The target is an HTH cro/C1-type domain-containing protein from Desulfuromonas.

Target sequence: MSTITGEDRMSHGNNQKTPLQKLLSLRDLSVSQIANATGLGYHAIQKTIKQQRCRPETRQAIAQFLGLPYDHLWGDCANEHLNRLIRQEIEKHTACHQQSLRAAYLPEDN

Starting nanobody, numbered sequentially along its chain: QVQLQESGGGLVQAGGSLRLSCAASGITFNMYIMAWYRQTPGKQRERIAIIFSTGYTSYVDSVKGRFTISRDDAKNTMYLQMNSLIPEDTAVYYCNLRGYVRGRYNEFWGRGTQVTVSS

A model of the two together, with the target as the first chain:
């Protein structure tokens, strides 16, 4: 829960993860995996994910790796799209857990 | 069961051409970043060409202008057109797929196909 909300405060800018960083964390994806898959440098990927660099080629490669439209990551409404995906990751985990619990309590037919 | 199968390798004289194909079963290509690698004896496997689903491509300097990677997602096949071949291109060539698909990071390799370029 708290990792999803991006909870921070006073020193927020220094320690706050962006929605894209949160999504990557929820999907257990690392900068190294993306760099390896796209053939681009680790630092280029890292800086682009942190929005410290805006090269279109690197942005496109990250979008392709994630299977997402370019404008969902880097456009005017990117935070809205990313937060929706973050909620979907949480719901997927919750639904999987509830299914496991439901299966354990389902009565067998007689 | 994902299987990648390369074909089109063989023996060719220097200056000649070959077209490699990589066909897949058990997956659909359109979600993956795709690449060709090659390996000579005693050396590490090297990525020589990469193609995205958008059609964007990138090549190592040693093959730029001579090799062309392409994909046909409808046929679930990737290609490597190799022109102006030189003996240094002799290697085993592998196809590779990578991407975040169906909730996980996936990577697949073909078995490889031998390309031999004689002088």
């Amino acid at each position: 829960m708290s990792t999803i909300t991006g909870e921070d405060r006073m020193s927020h800018g220094n320690n706050q993860k962006t929605p894209l960083q949160k999504l990557l964390s929820l999907r257990d994806l690392s900068v190294s995996q993306i760099a390896n898959a796209t053939g681009l440098g680790y630092h280029a990927i890292q800086k682009t994910i942190k929005q410290q660099r805006c090269r279109p080629e690197t942005r496109q490669a990250i979008a392709q790796f994630l299977g997402l439209p370019y404008d969902h990551l880097w456009g005017d409404c990117a935070n809205e799209h990313l937060n929706r995906l973050i909620r979907q990751e949480i719901e997927k985990h919750t639904a999987c857990h509830q299914q496991s619990l439901r299966a354990a309590y389902l009565p067998e037919d007689n | 069961q994902v299987q990648l199968q390369e074909s089109g390798g063989g023996l060719v004289q220097a200056g000649g051409s070959l077209r490699l194909s990589c066909a897949a079963s058990g997956i659909t290509f359109n979600m993956y970043i795709m690449a060709w690698y090659r390996q000579t004896p005693g050396k590490q496997r090297e990525r020589i060409a990469i193609i995205f689903s958008t059609g964007y491509t990138s090549y190592v300097d040693s093959v730029k202008g001579r090799f062309t990677i392409s994909r046909d997602d409808a046929k679930n096949t990737m290609y490597l057109q190799m022109n102006s071949l030189i003996p240094e291109d002799t290697a085993v060539y592998y196809c590779n797929l990578r991407g975040y698909v169906r909730g996980r990071y996936n990577e697949f390799w073909g078995r490889g196909t031998q390309v031999t370029v004689s002088s």

Every structure and every change in binding here is computed, with nothing measured at the bench.

## Mutant 1: position 30

We begin by changing the nanobody's asparagine 30 to arginine, in CDR1, and the mutant ranks better. The starting design has no reliable placement on the target, whereas this one settles with Arg30 just grazing the target's Gln64. So light a touch hardly explains the gain, but this becomes our working design.

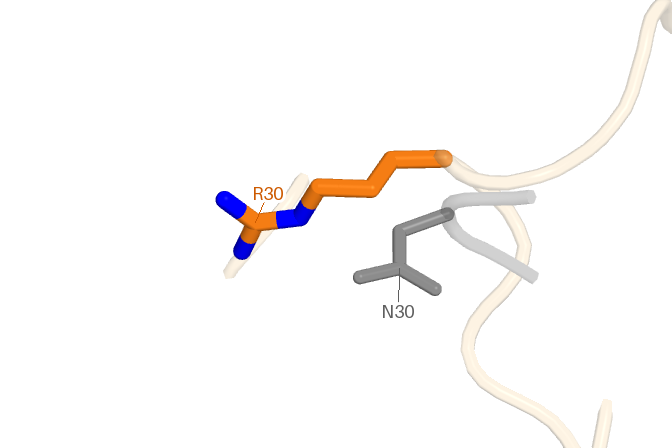
Asparagine 30 to arginine, with the old side chain gray and the new one orange; target residues, blue in close-ups, are too distant to appear here. These views use one predicted model apiece and draw its polar contacts as dashes; the text goes by what most predictions agree on, which may be fewer bonds.

## Mutant 2: positions 30, 52 and 99

Next come arginine 30 to lysine, phenylalanine 52 to leucine and glycine 99 to arginine. Together they are disfavored by the calculation. In the working design, CDR2's Phe52 rests against the target's Thr38, Ala61 and Gln64, while the other two residues make only glancing contact. The mutant cannot be placed with confidence. Losing the aromatic ring may matter, but we cannot separate the edits.

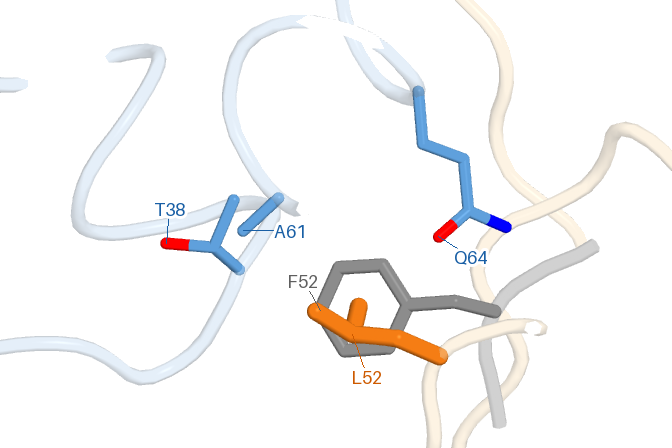
Phenylalanine 52 to leucine, with target residues Thr38, Ala61 and Gln64.

## Mutant 3: positions 30, 32 and 100

Changing arginine 30 to lysine, tyrosine 32 to phenylalanine and tyrosine 100 to tryptophan ranks far worse. Beforehand, Arg30 and Tyr32 only brush the target's Gln64, but CDR3's Tyr100 lies against target residues Arg27, Leu29 and Phe65, its backbone hydrogen-bonded to that of Phe65. Afterward, no dependable arrangement remains. Tryptophan might be too bulky, though it is not tested alone.

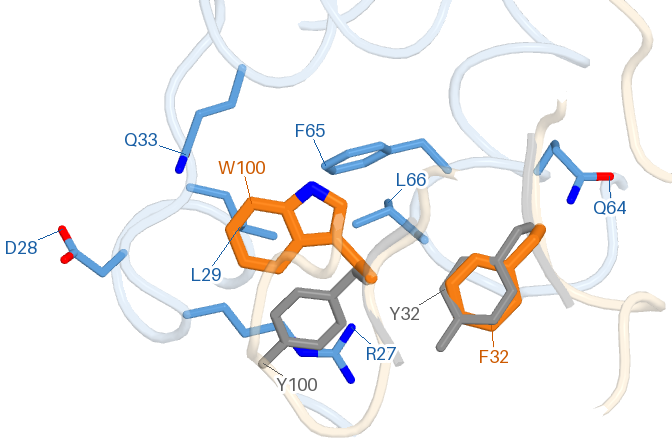
Tyrosine 100 to tryptophan and tyrosine 32 to phenylalanine, laid onto the earlier pose, with target residues including Arg27, Leu29, Gln64 and Phe65.

## Mutant 4: position 98

Now take arginine 98 to tyrosine, in CDR3. It comes out far behind in the prediction. Arg98 leans on the target's Asn36 and Ala37 and hydrogen-bonds to the Asn36 backbone; with tyrosine, the whole placement becomes uncertain. A rigid ring probably cannot follow the path of a long, flexible side chain.

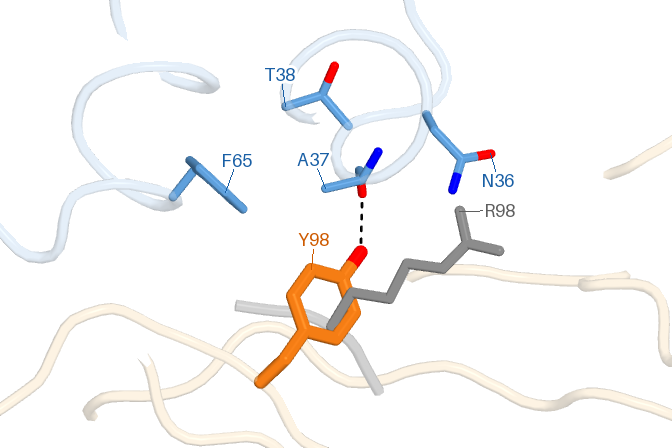
Arginine 98 to tyrosine, with target residues Asn36, Ala37, Thr38 and Phe65.

## Mutant 5: position 52

Phenylalanine 52 to serine is computed to be strongly unfavorable. The ring that covers the target's Thr38, Ala61 and Gln64 gives way to a small polar group, and the nanobody loses its defined position. This single edit suggests that the patch needs a large nonpolar partner.

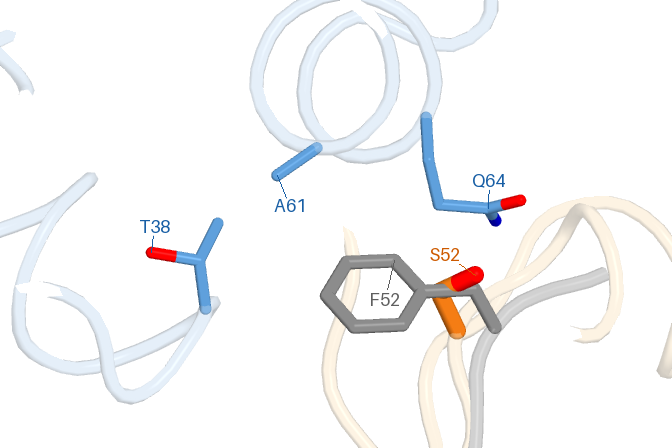
Phenylalanine 52 to serine, laid onto the earlier pose beside target residues Thr38, Ala61 and Gln64.

## Mutant 6: position 99

What about glycine 99 to leucine, in CDR3? It underperforms badly in silico. Gly99 scarcely reaches the target's Phe65, yet leucine leaves no convincing complex. Perhaps there is no room for a side chain, or the loop needs a backbone shape that glycine adopts more easily.

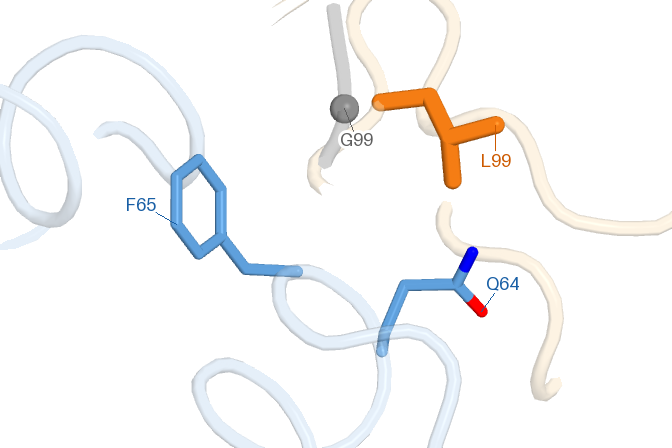
Glycine 99 to leucine, laid onto the earlier pose beside target residues Gln64 and Phe65.

## Mutant 7: positions 31, 56 and 107

Here we have methionine 31 to glutamine, tyrosine 56 to threonine and glutamate 107 to asparagine, one in each CDR. The combination comes out far ahead in the prediction. Position 31 skims the target's Gln64 before and after, position 56 gives up a faint contact with the target's Glu57, and position 107 has no lasting contact either way.

Elsewhere, the nanobody's Tyr32 backbone gains a hydrogen bond to the target's Gln64, while its Arg98 loses the bond to the target's Asn36 backbone. The benefit may therefore be indirect, through a shift in how the loops sit. No one edit can take the credit, and all three join Arg30 in the working design.

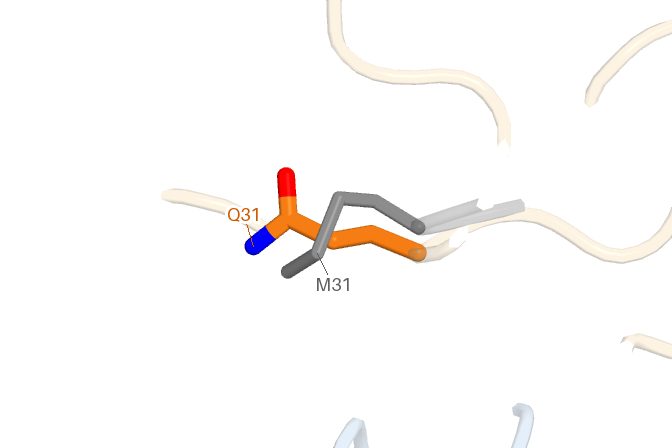
Methionine 31 to glutamine, with no target residue near enough to draw.

## Mutant 8: position 34

Methionine 34 to leucine, in CDR1, is favored by the calculation. Neither residue keeps in touch with the target, so the contacts offer no explanation. Leucine may support the loop better from within the nanobody. We carry it forward.

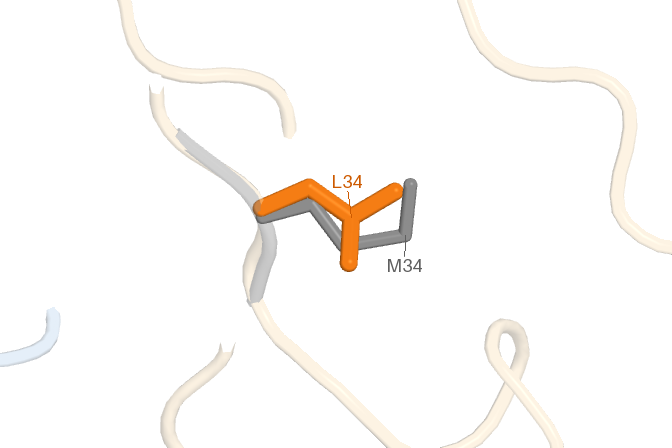
Methionine 34 to leucine, with no target residue within drawing range.

## Mutant 9: position 100

With tyrosine 100 to arginine, the design ranks far worse. By now Tyr100 nestles against the target's Leu66 as well as Arg27, Leu29 and Phe65, and keeps its backbone bond. Arginine yields no trustworthy placement. A positive charge plausibly suits neither the nonpolar side chains there nor the target's own Arg27.

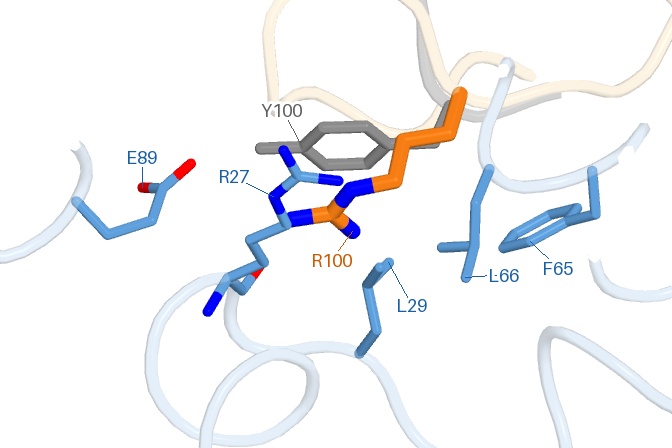
Tyrosine 100 to arginine, laid onto the earlier pose among target residues Arg27, Leu29, Phe65, Leu66 and Glu89.

## Mutant 10: position 105

Further along CDR3, tyrosine 105 to proline is heavily disfavored by the calculation. Tyrosine presses on the target's Gln33 and Phe65, whereas proline meets Leu29 instead. The nanobody's Tyr32 also loses its backbone bond to the target's Gln64, and its Ile33 parts from the target's Ala37. Removing the aromatic ring while constraining the backbone seems to disturb the wider interface.

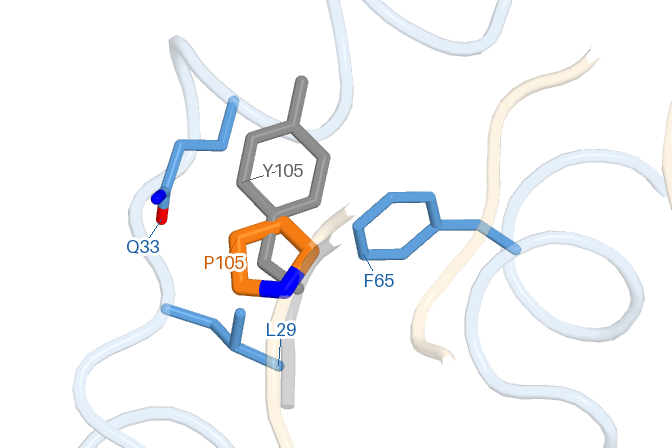
Tyrosine 105 to proline, with target residues Leu29, Gln33 and Phe65.

## Mutant 11: position 98

Arginine 98 to histidine underperforms in silico. Histidine stays against the target's Asn36 and Ala37 and even adds a hydrogen bond to the Ala37 backbone, so the contacts do not account for the drop. Taken with the tyrosine result, this suggests that arginine's reach or charge matters.

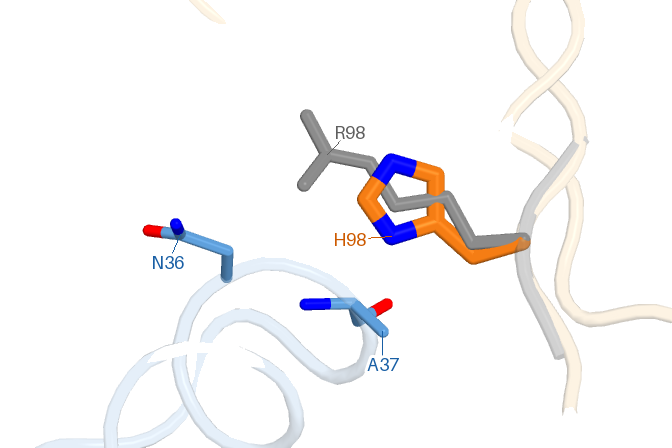
Arginine 98 to histidine, with target residues Asn36 and Ala37.

## Mutant 12: position 100

Changing tyrosine 100 to glycine is computed to be very unfavorable. No side chain remains to meet the target's Arg27, Leu29, Phe65 and Leu66, and the complex is no longer well defined. Glycine could in principle make the same backbone bond, so the side chain appears necessary to hold the loop there.

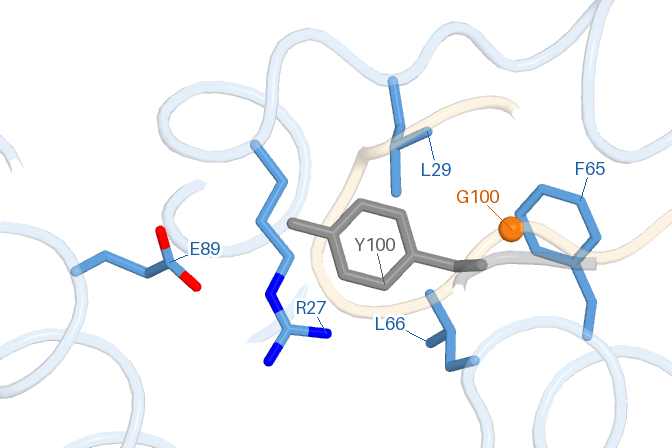
Tyrosine 100 to glycine, laid onto the earlier pose among target residues Arg27, Leu29, Phe65, Leu66 and Glu89.

## Mutant 13: positions 30, 53 and 99

Consider arginine 30 to threonine, serine 53 to histidine and glycine 99 to tyrosine. This mutant falls far behind in the prediction. CDR2's Ser53 sits snugly against the target's Gln64 and hydrogen-bonds to it through its own backbone, while Arg30 and Gly99 touch the target only lightly. The mutant finds no clear placement. Crowding at 53 or 99 is plausible, but we cannot assign the blame.

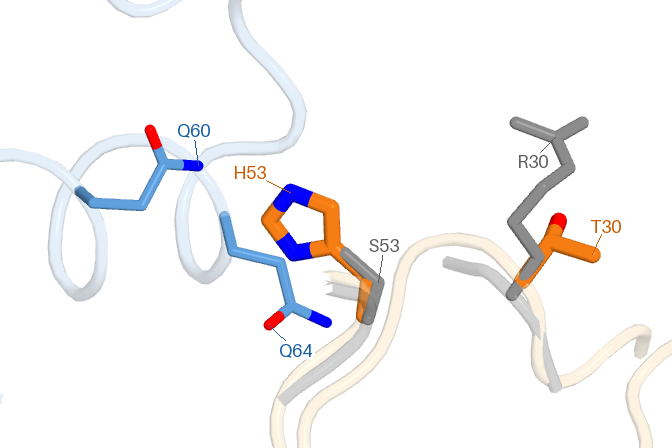
Serine 53 to histidine and arginine 30 to threonine, laid onto the earlier pose beside target residues Gln60 and Gln64.

## Mutant 14: position 50

In CDR2, isoleucine 50 to tyrosine ranks much worse. Isoleucine fits closely against the target's Thr38, while the larger tyrosine hardly touches it. A compact, branched side chain apparently matches this spot better than a long, flat one.

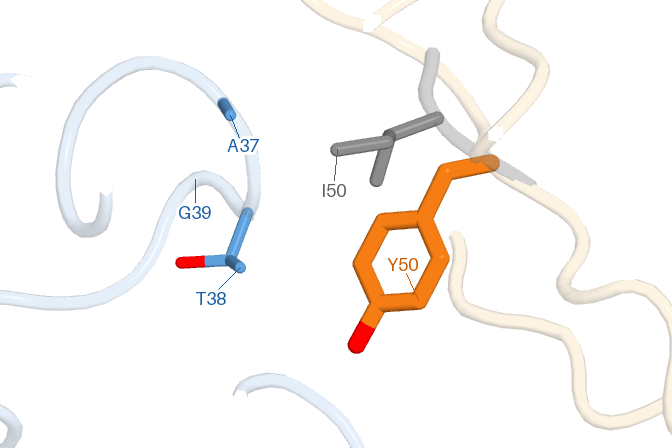
Isoleucine 50 to tyrosine, with target residues Ala37, Thr38 and Gly39.

## Mutant 15: position 100

Tyrosine 100 to methionine is strongly disfavored by the calculation. Methionine preserves the contacts with the target's Leu29, Phe65 and Leu66, backbone bond included. But it loses the target's Arg27, and the nanobody's Ile33 slips off the target's Ala37. Nonpolar character alone seems insufficient; tyrosine's shape and hydroxyl may both count.

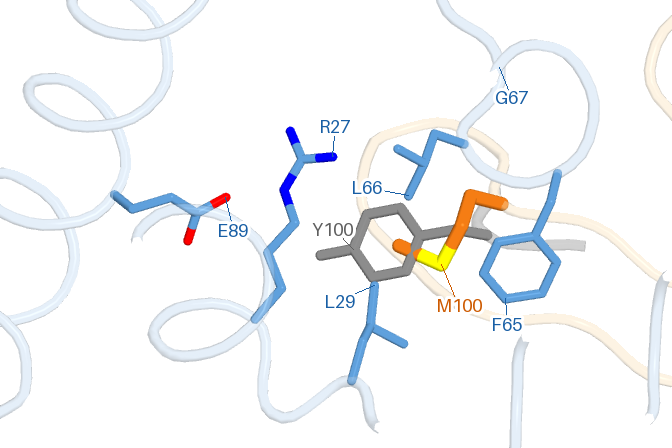
Tyrosine 100 to methionine, with target residues including Arg27, Leu29, Phe65 and Leu66.

## Mutant 16: positions 53, 99 and 100

We turn to serine 53 to threonine, glycine 99 to leucine and tyrosine 100 to isoleucine. The trio underperforms by a wide margin in silico. The original residues engage the target's Gln64 and the patch around Phe65, but the mutant has no reliable arrangement. Leucine 99 is already damaging alone in an earlier design, so we learn little about the other two edits.

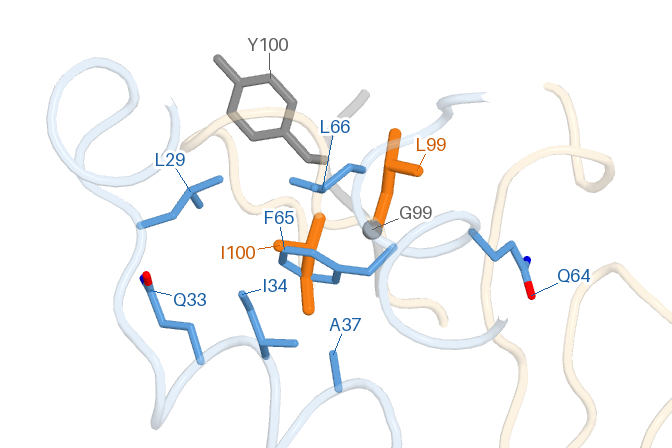
Tyrosine 100 to isoleucine and glycine 99 to leucine, laid onto the earlier pose, with target residues including Leu29, Gln64, Phe65 and Leu66.

## The design and its interface

The best design overall is mutant 8, which ranks far better than the start and has a confidently predicted interface. It carries Arg30, Gln31, Leu34, Thr56 and Asn107.

Final sequence: QVQLQESGGGLVQAGGSLRLSCAASGITFRQYILAWYRQTPGKQRERIAIIFSTGTTSYVDSVKGRFTISRDDAKNTMYLQMNSLIPEDTAVYYCNLRGYVRGRYNNFWGRGTQVTVSS

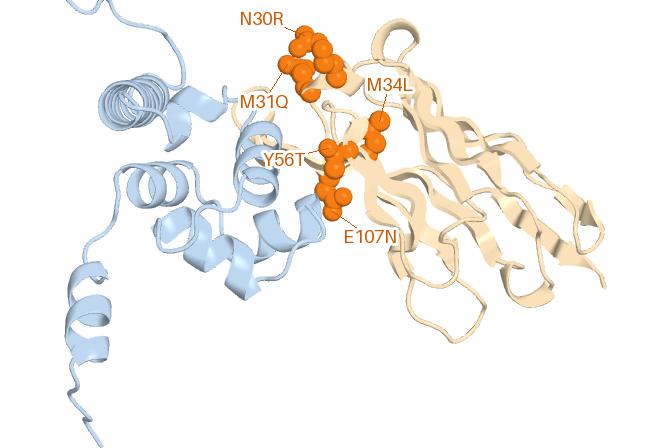
The whole final complex, with the target pale blue, the nanobody pale orange and the side chains that differ from the start as orange spheres.

So what does this target want? The retained edits touch it lightly at most, and the modelled interface rests on residues present from the start. The nanobody's Tyr32 and Ser53 backbones hydrogen-bond to the target's Gln64, and its framework Arg47 bonds to the target's Asn36 backbone. Its Ile33 covers the target's Ala37, Thr38, Gln64 and Phe65, and its Thr54 meets the target's Gln60. None of these nanobody positions is edited alone.

Where single edits give evidence, the predictions favor tyrosine at 100 against the target's Arg27, Leu29, Phe65 and Leu66, and tyrosine at 105 against Gln33 and Phe65. They favor aromatic Phe52 and branched Ile50 over the target's Thr38, long, charged Arg98 beside the target's Asn36 and Ala37, and glycine at 99. They argue against shrinking 52, putting rings at 50 or 98, adding bulk at 99, placing proline at 105 or replacing Tyr100. Keep that core, and look for predicted gains in the loop positions around it.